# Notebook: a nanobody against a DUF3168 domain protein

An aspartate on a helix sets the character of this site: it is an acidic side chain that a binder can answer with a positive charge. The target is a DUF3168 domain-containing protein from Rhodobacterales. Every structure and every outcome here is computed; nothing has been measured, so whether any of these designs really binds is unknown.

Target sequence: MIAEVITRLDAQVSDLAGRVQGAADFAELMRRNQLPQVTPAAHVLGLGMTGGAGESATGFYTQIFDQVIGVVLTVRSHSATGVSVLDDTETLIMDVIRAVVGWGPNDEIGVFRLLRGNLVSMQAGTLVYQLDFSITDQLRVTP

Starting nanobody: QVQLVESGGGLVQPGRSLRLSCAASGYDISESRMAWYRQAPGKQRELVASISFPGTPYYADSVKGRFTISRDNGKNTVYLQMNSLKPEDTAVYYCNVFDLDYWGQGTQVTVSS

Computed backbone of the complex, before any changes:
Amino acid sequence: MIAEVITRLDAQVSDLAGRVQGAADFAELMRRNQLPQVTPAAHVLGLGMTGGAGESATGFYTQIFDQVIGVVLTVRSHSATGVSVLDDTETLIMDVIRAVVGWGPNDEIGVFRLLRGNLVSMQAGTLVYQLDFSITDQLRVTP
Amino acid sequence: QVQLVESGGGLVQPGRSLRLSCAASGYDISESRMAWYRQAPGKQRELVASISFPGTPYYADSVKGRFTISRDNGKNTVYLQMNSLKPEDTAVYYCNVFDLDYWGQGTQVTVSS
């Protein structure tokens, strides 16, 4: 899931090409109490699962579940006029949304939908924004 | 602690090839984006190539078609195959865990006739 989203964003969002990172990279930044030095930056995180409807049948059990992934965007502005960080961030956010929404990592599961977008922080010309996406999948097990 | 050790640099004639290696220790690269940068004298350090942890490469325009980045997570190592070398490729080449403070000491590549 995470690997496919990283590959998708690298391919589809030109401002992020070659720079999309994962949860291990993000955890290392947080451990070091650091922000990305190269911006715009993107980190793809697994945020959890939510169980849905289940069905018992002879010989097997099926259950719908949602997987949630987060895309954390870091954008730094150096604009002398104060204009650019919000405009640049809005464009990047929409580019990421368009790359992920309606796309699925394989033919056996659905497509991603936008759950939410939140400003995480804005300090010293650095903005951190998180986009959450959900995709529905199905488990099949033999009890 | 974390160490990145580059090797494989040298002096070569234009049109020749070199293969750089970056061996990491104290850090598992298997889930990290890894990168090669280069810095020529008097110039800023520039990204040459990166590779996502799934293995998707990215190249600067100046090296596309000539350089190949790869990784061997089992050996905790990243490679840069540099073909059709040009004098403009002369630089110190650095391995890096992308956008973190984990840098090697660099290896010199000199392309001269």

Residues are numbered sequentially along each chain, not by an antibody scheme.

The aspartate is the target's D10, and the binder's R33, in CDR1, forms a salt bridge with it. R33 also hydrogen-bonds through its side chain to the backbone of the target's G18 and V20. Nearby, Y27 lies against the target's E28, and S32 hydrogen-bonds to D25. In CDR2, F53 and P54 cover A3, with F53 also reaching I6, while S50 and Y58 meet the loop around G18. In CDR3, F98 covers R19 and Q21, D99 sits at P36, Q37 and V38, L100 rests on E28 and L29, D101 pairs with R32, and Y102 bonds to E28 and R32. This is the first current lead.

## 1. Y58V

The Y58V mutant is predicted to bind the target much less tightly than the current lead, which stays in place. In the lead, Y58 in CDR2 lies against the target's A17 and G18. With valine, the model no longer settles on a reliable interface, so no replacement contacts can be read. A likely reason is size: valine is smaller than tyrosine and has no aromatic ring to cover this loop.

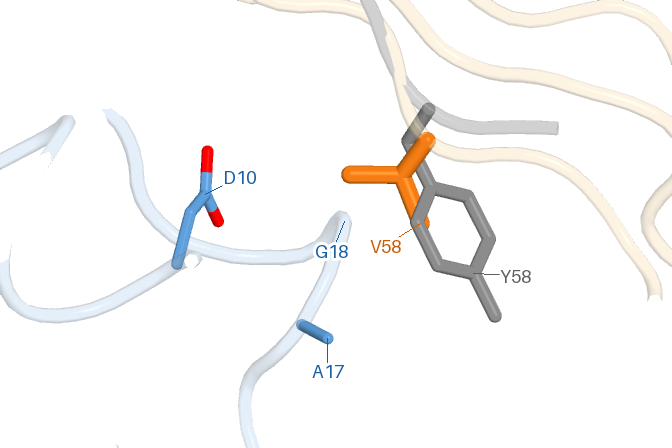
Close-up of Y58V beside the target's D10, A17 and G18, with the old side chain in gray, the new one in orange and the target's residues in blue. These views use one predicted model apiece and draw its polar contacts as dashes; the text goes by what most predictions agree on, which may be fewer bonds.

## 2. T56V

T56V, binder against the target: no predicted change from the current lead, which is kept. T56, in CDR2, sits at the rim of the interface and only grazes the target's T7. V56 does the same. The mutation swaps a hydroxyl for a methyl group at nearly constant size, and since the hydroxyl makes no hydrogen bond to the target here, little seems to be lost.

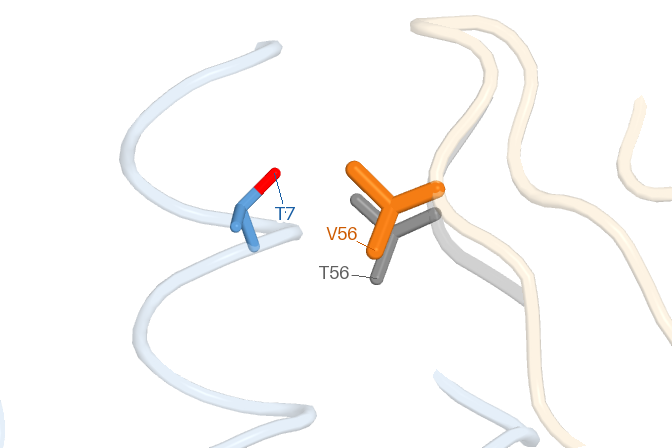
Close-up of T56V beside the target's T7.

## 3. E31N

Predicted binding to the target after E31N: much reduced, tentatively. The current lead does not change. E31, in CDR1, has only marginal contact with the target's A24 and D25, and the mutant gives no dependable placement at the site. Asparagine removes a negative charge close to the acidic D25, which might have been expected to help. The listed contacts do not explain the loss.

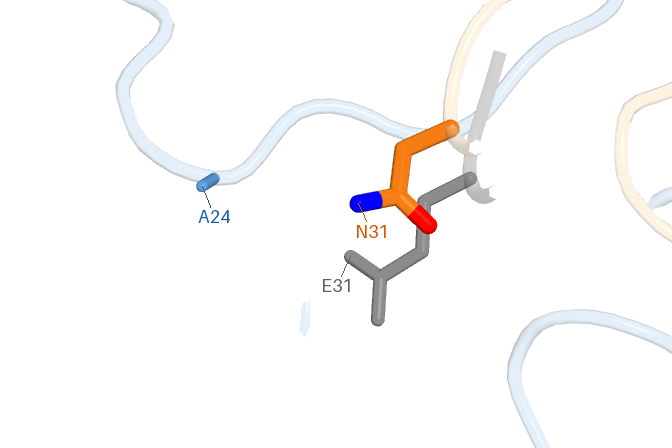
Close-up of E31N beside the target's A24.

## 4. T56I

The T56I mutant is predicted to bind the target less tightly than the current lead, so the lead carries on unchanged. The position is the one tried in T56V, and the contact is again no more than a light touch on the target's T7. Isoleucine is larger than both threonine and valine, yet it gains no further contact. The extra bulk may be poorly accommodated, though the contacts alone do not show why.

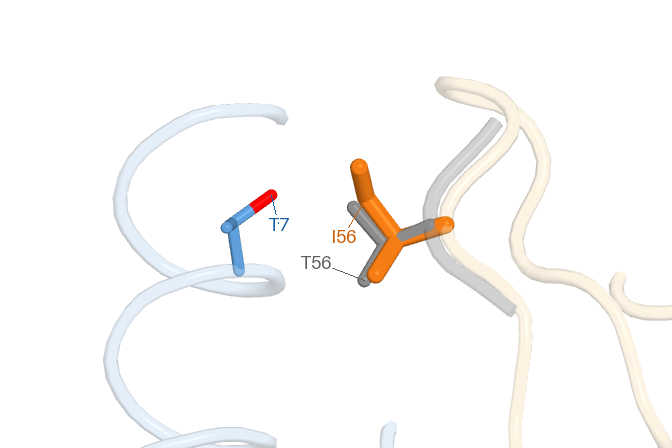
Close-up of T56I beside the target's T7.

## 5. S32T

S32T, binder against the target: a predicted improvement on the current lead, and the mutation is carried forward. S32, in CDR1, hydrogen-bonds to the target's D25. T32 no longer shows that bond but lies against D25 instead, and elsewhere the binder's F98 now also reaches V38. Threonine keeps the hydroxyl and adds a methyl group, so the gain may come from fuller packing, though a lost hydrogen bond makes that explanation uncertain.

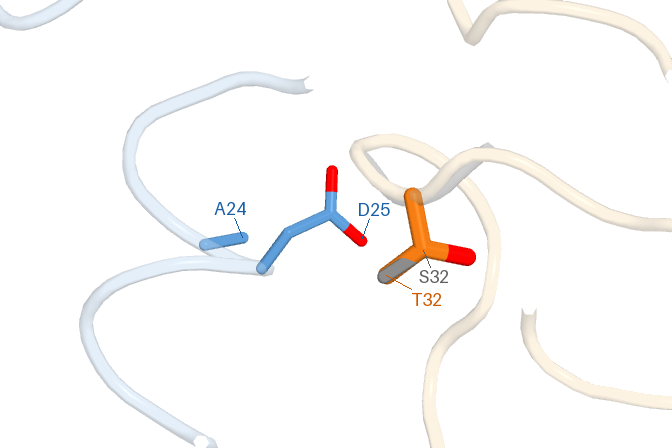
Close-up of S32T beside the target's A24 and D25.

## 6. D99S

Predicted binding to the target after D99S: improved, tentatively. The mutant becomes the current lead, now carrying T32 and S99. D99, in CDR3, packs against the target's P36, Q37 and V38, and its side chain hydrogen-bonds to the backbone of Q37 and V38. S99 keeps those side-chain bonds and the packing on V38, gives up the packing on P36 and Q37, and adds a hydrogen bond between its own backbone and that of Q37. Serine is smaller and uncharged, which may suit a stretch where the partners are mostly backbone.

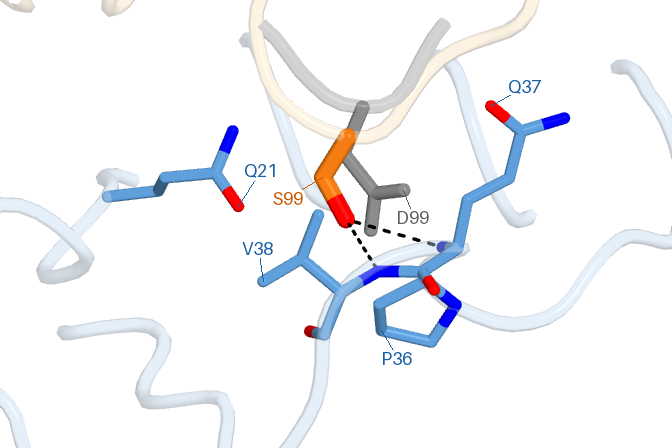
Close-up of D99S beside the target's Q21, P36, Q37 and V38.

## 7. S52T

The S52T mutant is predicted to bind the target much less tightly than the current lead, which remains as it was. S52, in CDR2, comes only marginally close to the target's I6 and D10. With threonine, the predicted complex loses its definition. The mutation adds a single methyl group and keeps the hydroxyl, so crowding is a possible cause, but such slight contacts cannot confirm it.

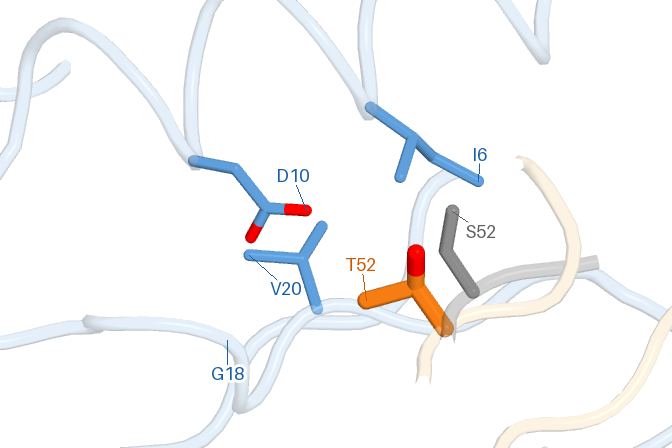
Close-up of S52T beside the target's I6, D10, G18 and V20.

## 8. R33W

R33W, binder against the target: a large predicted regression from the current lead, so R33 stays. In this lead, R33 holds its salt bridge with the target's D10, its side-chain bonds to the backbone of G18 and V20, and its packing on G18, R19 and Q21. Its own backbone also hydrogen-bonds to D25. The tryptophan mutant has no trustworthy pose. Tryptophan is large but carries no charge, so it cannot replace the salt bridge with D10.

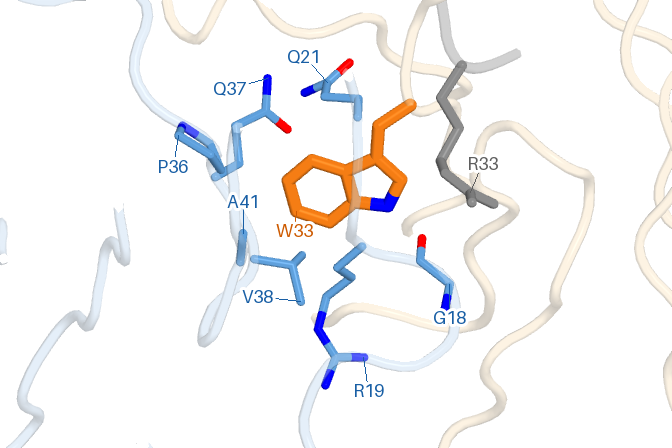
Close-up of R33W beside the target's G18, R19, Q21, P36, Q37, V38 and A41.

## 9. Y27L

Predicted binding to the target after Y27L: much reduced, tentatively. The current lead is retained. Y27, in CDR1, lies against the target's E28, a charged residue on a helix. Once leucine takes its place, the interface can no longer be modelled with confidence. Leucine is greasy and lacks both the ring and the hydroxyl, which probably makes it a poorer neighbor for a glutamate.

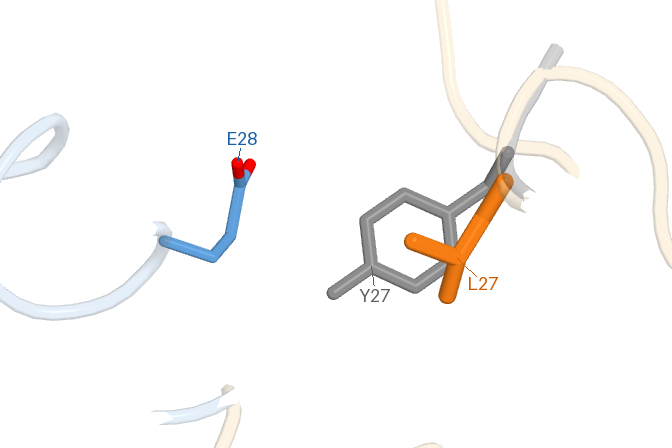
Close-up of Y27L beside the target's E28.

## 10. F98L

The F98L mutant is predicted to bind the target much less tightly than the current lead, and F98 is kept. This CDR3 residue packs on the target's R19, Q21 and V38, while its backbone hydrogen-bonds to Q21. No firm pose emerges for the mutant. Leucine is also hydrophobic, so hydrophobicity alone does not seem to be enough; the broad, flat ring of phenylalanine is the likelier need.

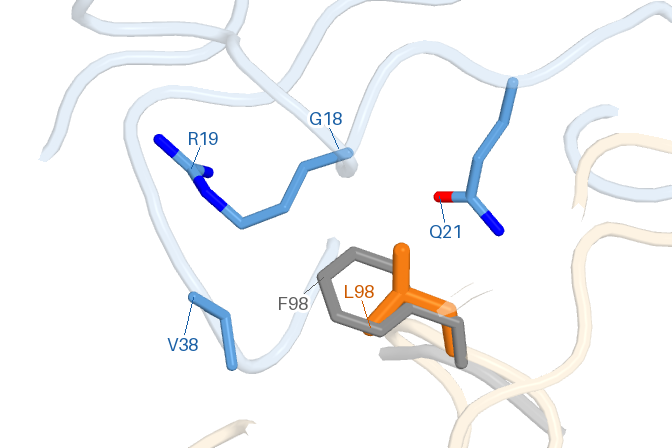
Close-up of F98L beside the target's G18, R19, Q21 and V38.

## 11. R33H

R33H, binder against the target: a large predicted regression from the current lead, which is unchanged. Here is the same arginine, with the same salt bridge to the target's D10 and the same bonds around G18 and V20. Histidine leaves the predicted arrangement unresolved, as tryptophan does. It is shorter than arginine and mostly uncharged at neutral pH, so it is probably a weak substitute opposite D10.

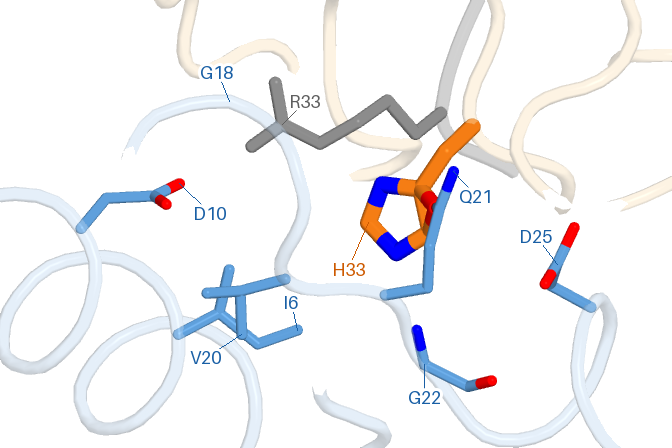
Close-up of R33H beside the target's I6, D10, G18, V20, Q21, G22 and D25.

## 12. T32V

Predicted binding to the target after T32V: much reduced, tentatively. T32 stays in the current lead. T32 packs on the target's D25; V32 still does, and touches A24 as well. Elsewhere, the binder's P54 gains I6, but R33 loses its packing on R19 and S99 loses V38. Valine has nearly threonine's shape without the hydroxyl, so a nonpolar group beside the acidic D25 may be the problem. The modest changes in contact do not fully account for so large a drop.

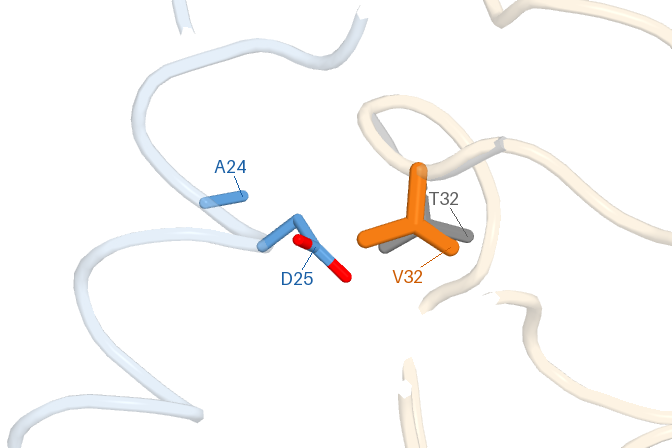
Close-up of T32V beside the target's A24 and D25.

## 13. Y102R

The Y102R mutant is predicted to bind the target much less tightly than the current lead, which holds its place. Y102, in CDR3, hydrogen-bonds to the target's E28 and R31 and packs on E28 and R32. The arginine version yields no pose worth reading. An arginine could in principle pair with E28, but it also brings positive charge toward R31 and R32, and repulsion there is a plausible cause.

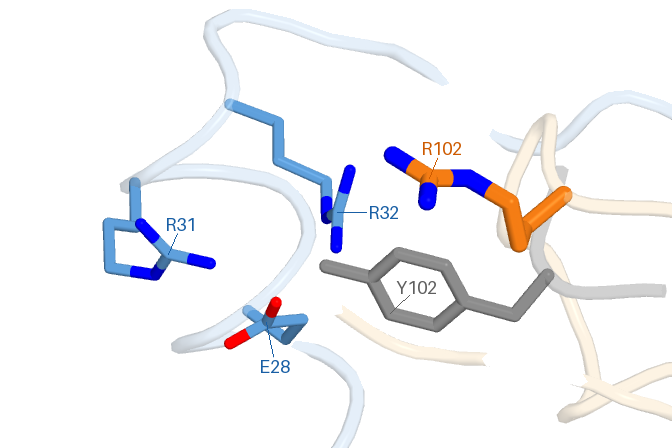
Close-up of Y102R beside the target's E28, R31 and R32.

## 14. P54L

P54L, binder against the target: a large predicted regression from the current lead, so P54 remains. This CDR2 proline packs on the target's A3. With leucine, the binder has no well-defined seat on the target. Leucine is hydrophobic too, so lost greasiness is an unlikely cause. Its greater flexibility may matter, but the one contact with A3 does not settle the question.

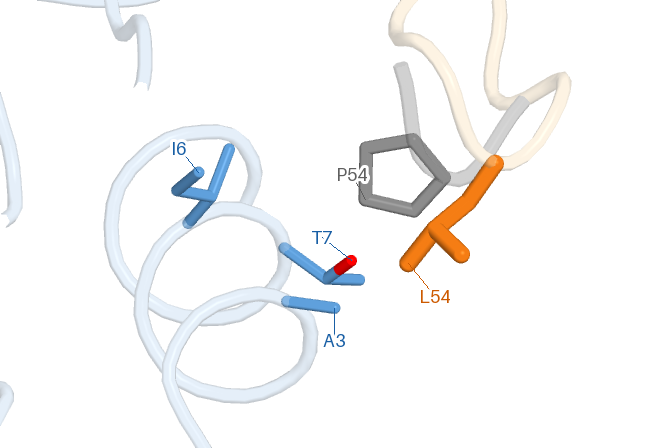
Close-up of P54L beside the target's A3, I6 and T7.

## 15. Y102F

Predicted binding to the target after Y102F: much reduced, tentatively. The current lead stands. The mutation removes only the hydroxyl of Y102, yet the hydrogen bonds to the target's E28 and R31 disappear and F102 merely brushes R32. The neighboring S99 shifts as well: it loses its side-chain bonds to the backbone of Q37 and V38 and its packing on V38, and picks up Q21 and P36 instead. The ring alone does not appear to suffice among these charged residues.

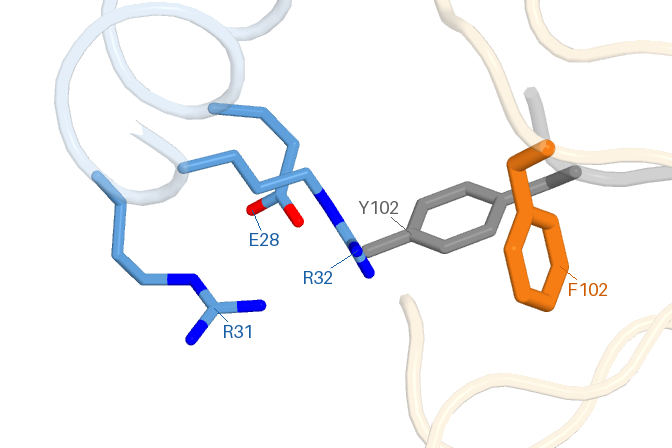
Close-up of Y102F beside the target's E28, R31 and R32.

## 16. S50G

The S50G mutant is predicted to bind the target much less tightly than the current lead, which is not replaced. S50, in CDR2, hydrogen-bonds through its side chain to the backbone of the target's G18. Glycine has no side chain to make that bond, and the model finds no reliable interface for the mutant. The missing bond is the simplest explanation, though glycine's added flexibility could also contribute.

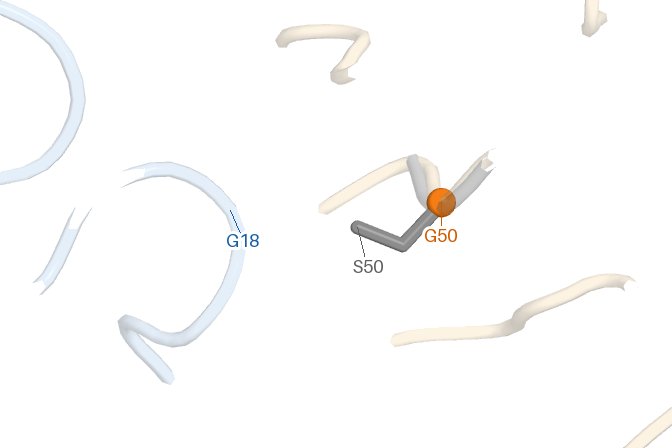
Close-up of S50G beside the target's G18, with the mutant laid onto the earlier design's pose.

## The final design

The last current lead is the overall best: the starting nanobody with S32T and D99S. It is predicted to bind far better than the start, with a confidently modelled interface.

Final sequence: QVQLVESGGGLVQPGRSLRLSCAASGYDISETRMAWYRQAPGKQRELVASISFPGTPYYADSVKGRFTISRDNGKNTVYLQMNSLKPEDTAVYYCNVFSLDYWGQGTQVTVSS

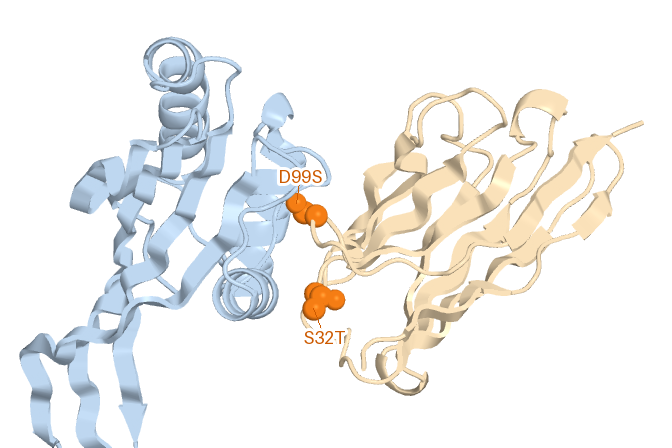
The whole final complex, with the target in pale blue, the binder in pale orange and the side chains that differ from the start as orange spheres.

## What this target wants from a binder

The predictions favor an arginine at binder position 33, facing the target's D10 and the backbone of G18 and V20; neither a large aromatic nor a histidine replaces it. They favor tyrosine at 102, where both ring and hydroxyl appear to matter beside E28, R31 and R32, and where added positive charge is best avoided. Aromatic side chains are also preferred at 27, 58 and 98, since the smaller aliphatic residues tried there all fare much worse.

Small polar residues suit several places. Serine at 50 reaches the backbone of G18, and serine at 99 is favored over aspartate along Q37 and V38. At 32, threonine is favored over serine, and valine is strongly disfavored, which points to keeping a hydroxyl near D25. Proline at 54 is preferred over leucine against A3.

At the edge, position 56 accepts valine but not the bulkier isoleucine. E31 and S52 are best left alone, although their slight contacts do not say why. F53, L100 and D101 also line the modelled interface, at A3 and I6, at E28 and L29, and at R32, but no mutation tests them, so their importance remains an inference.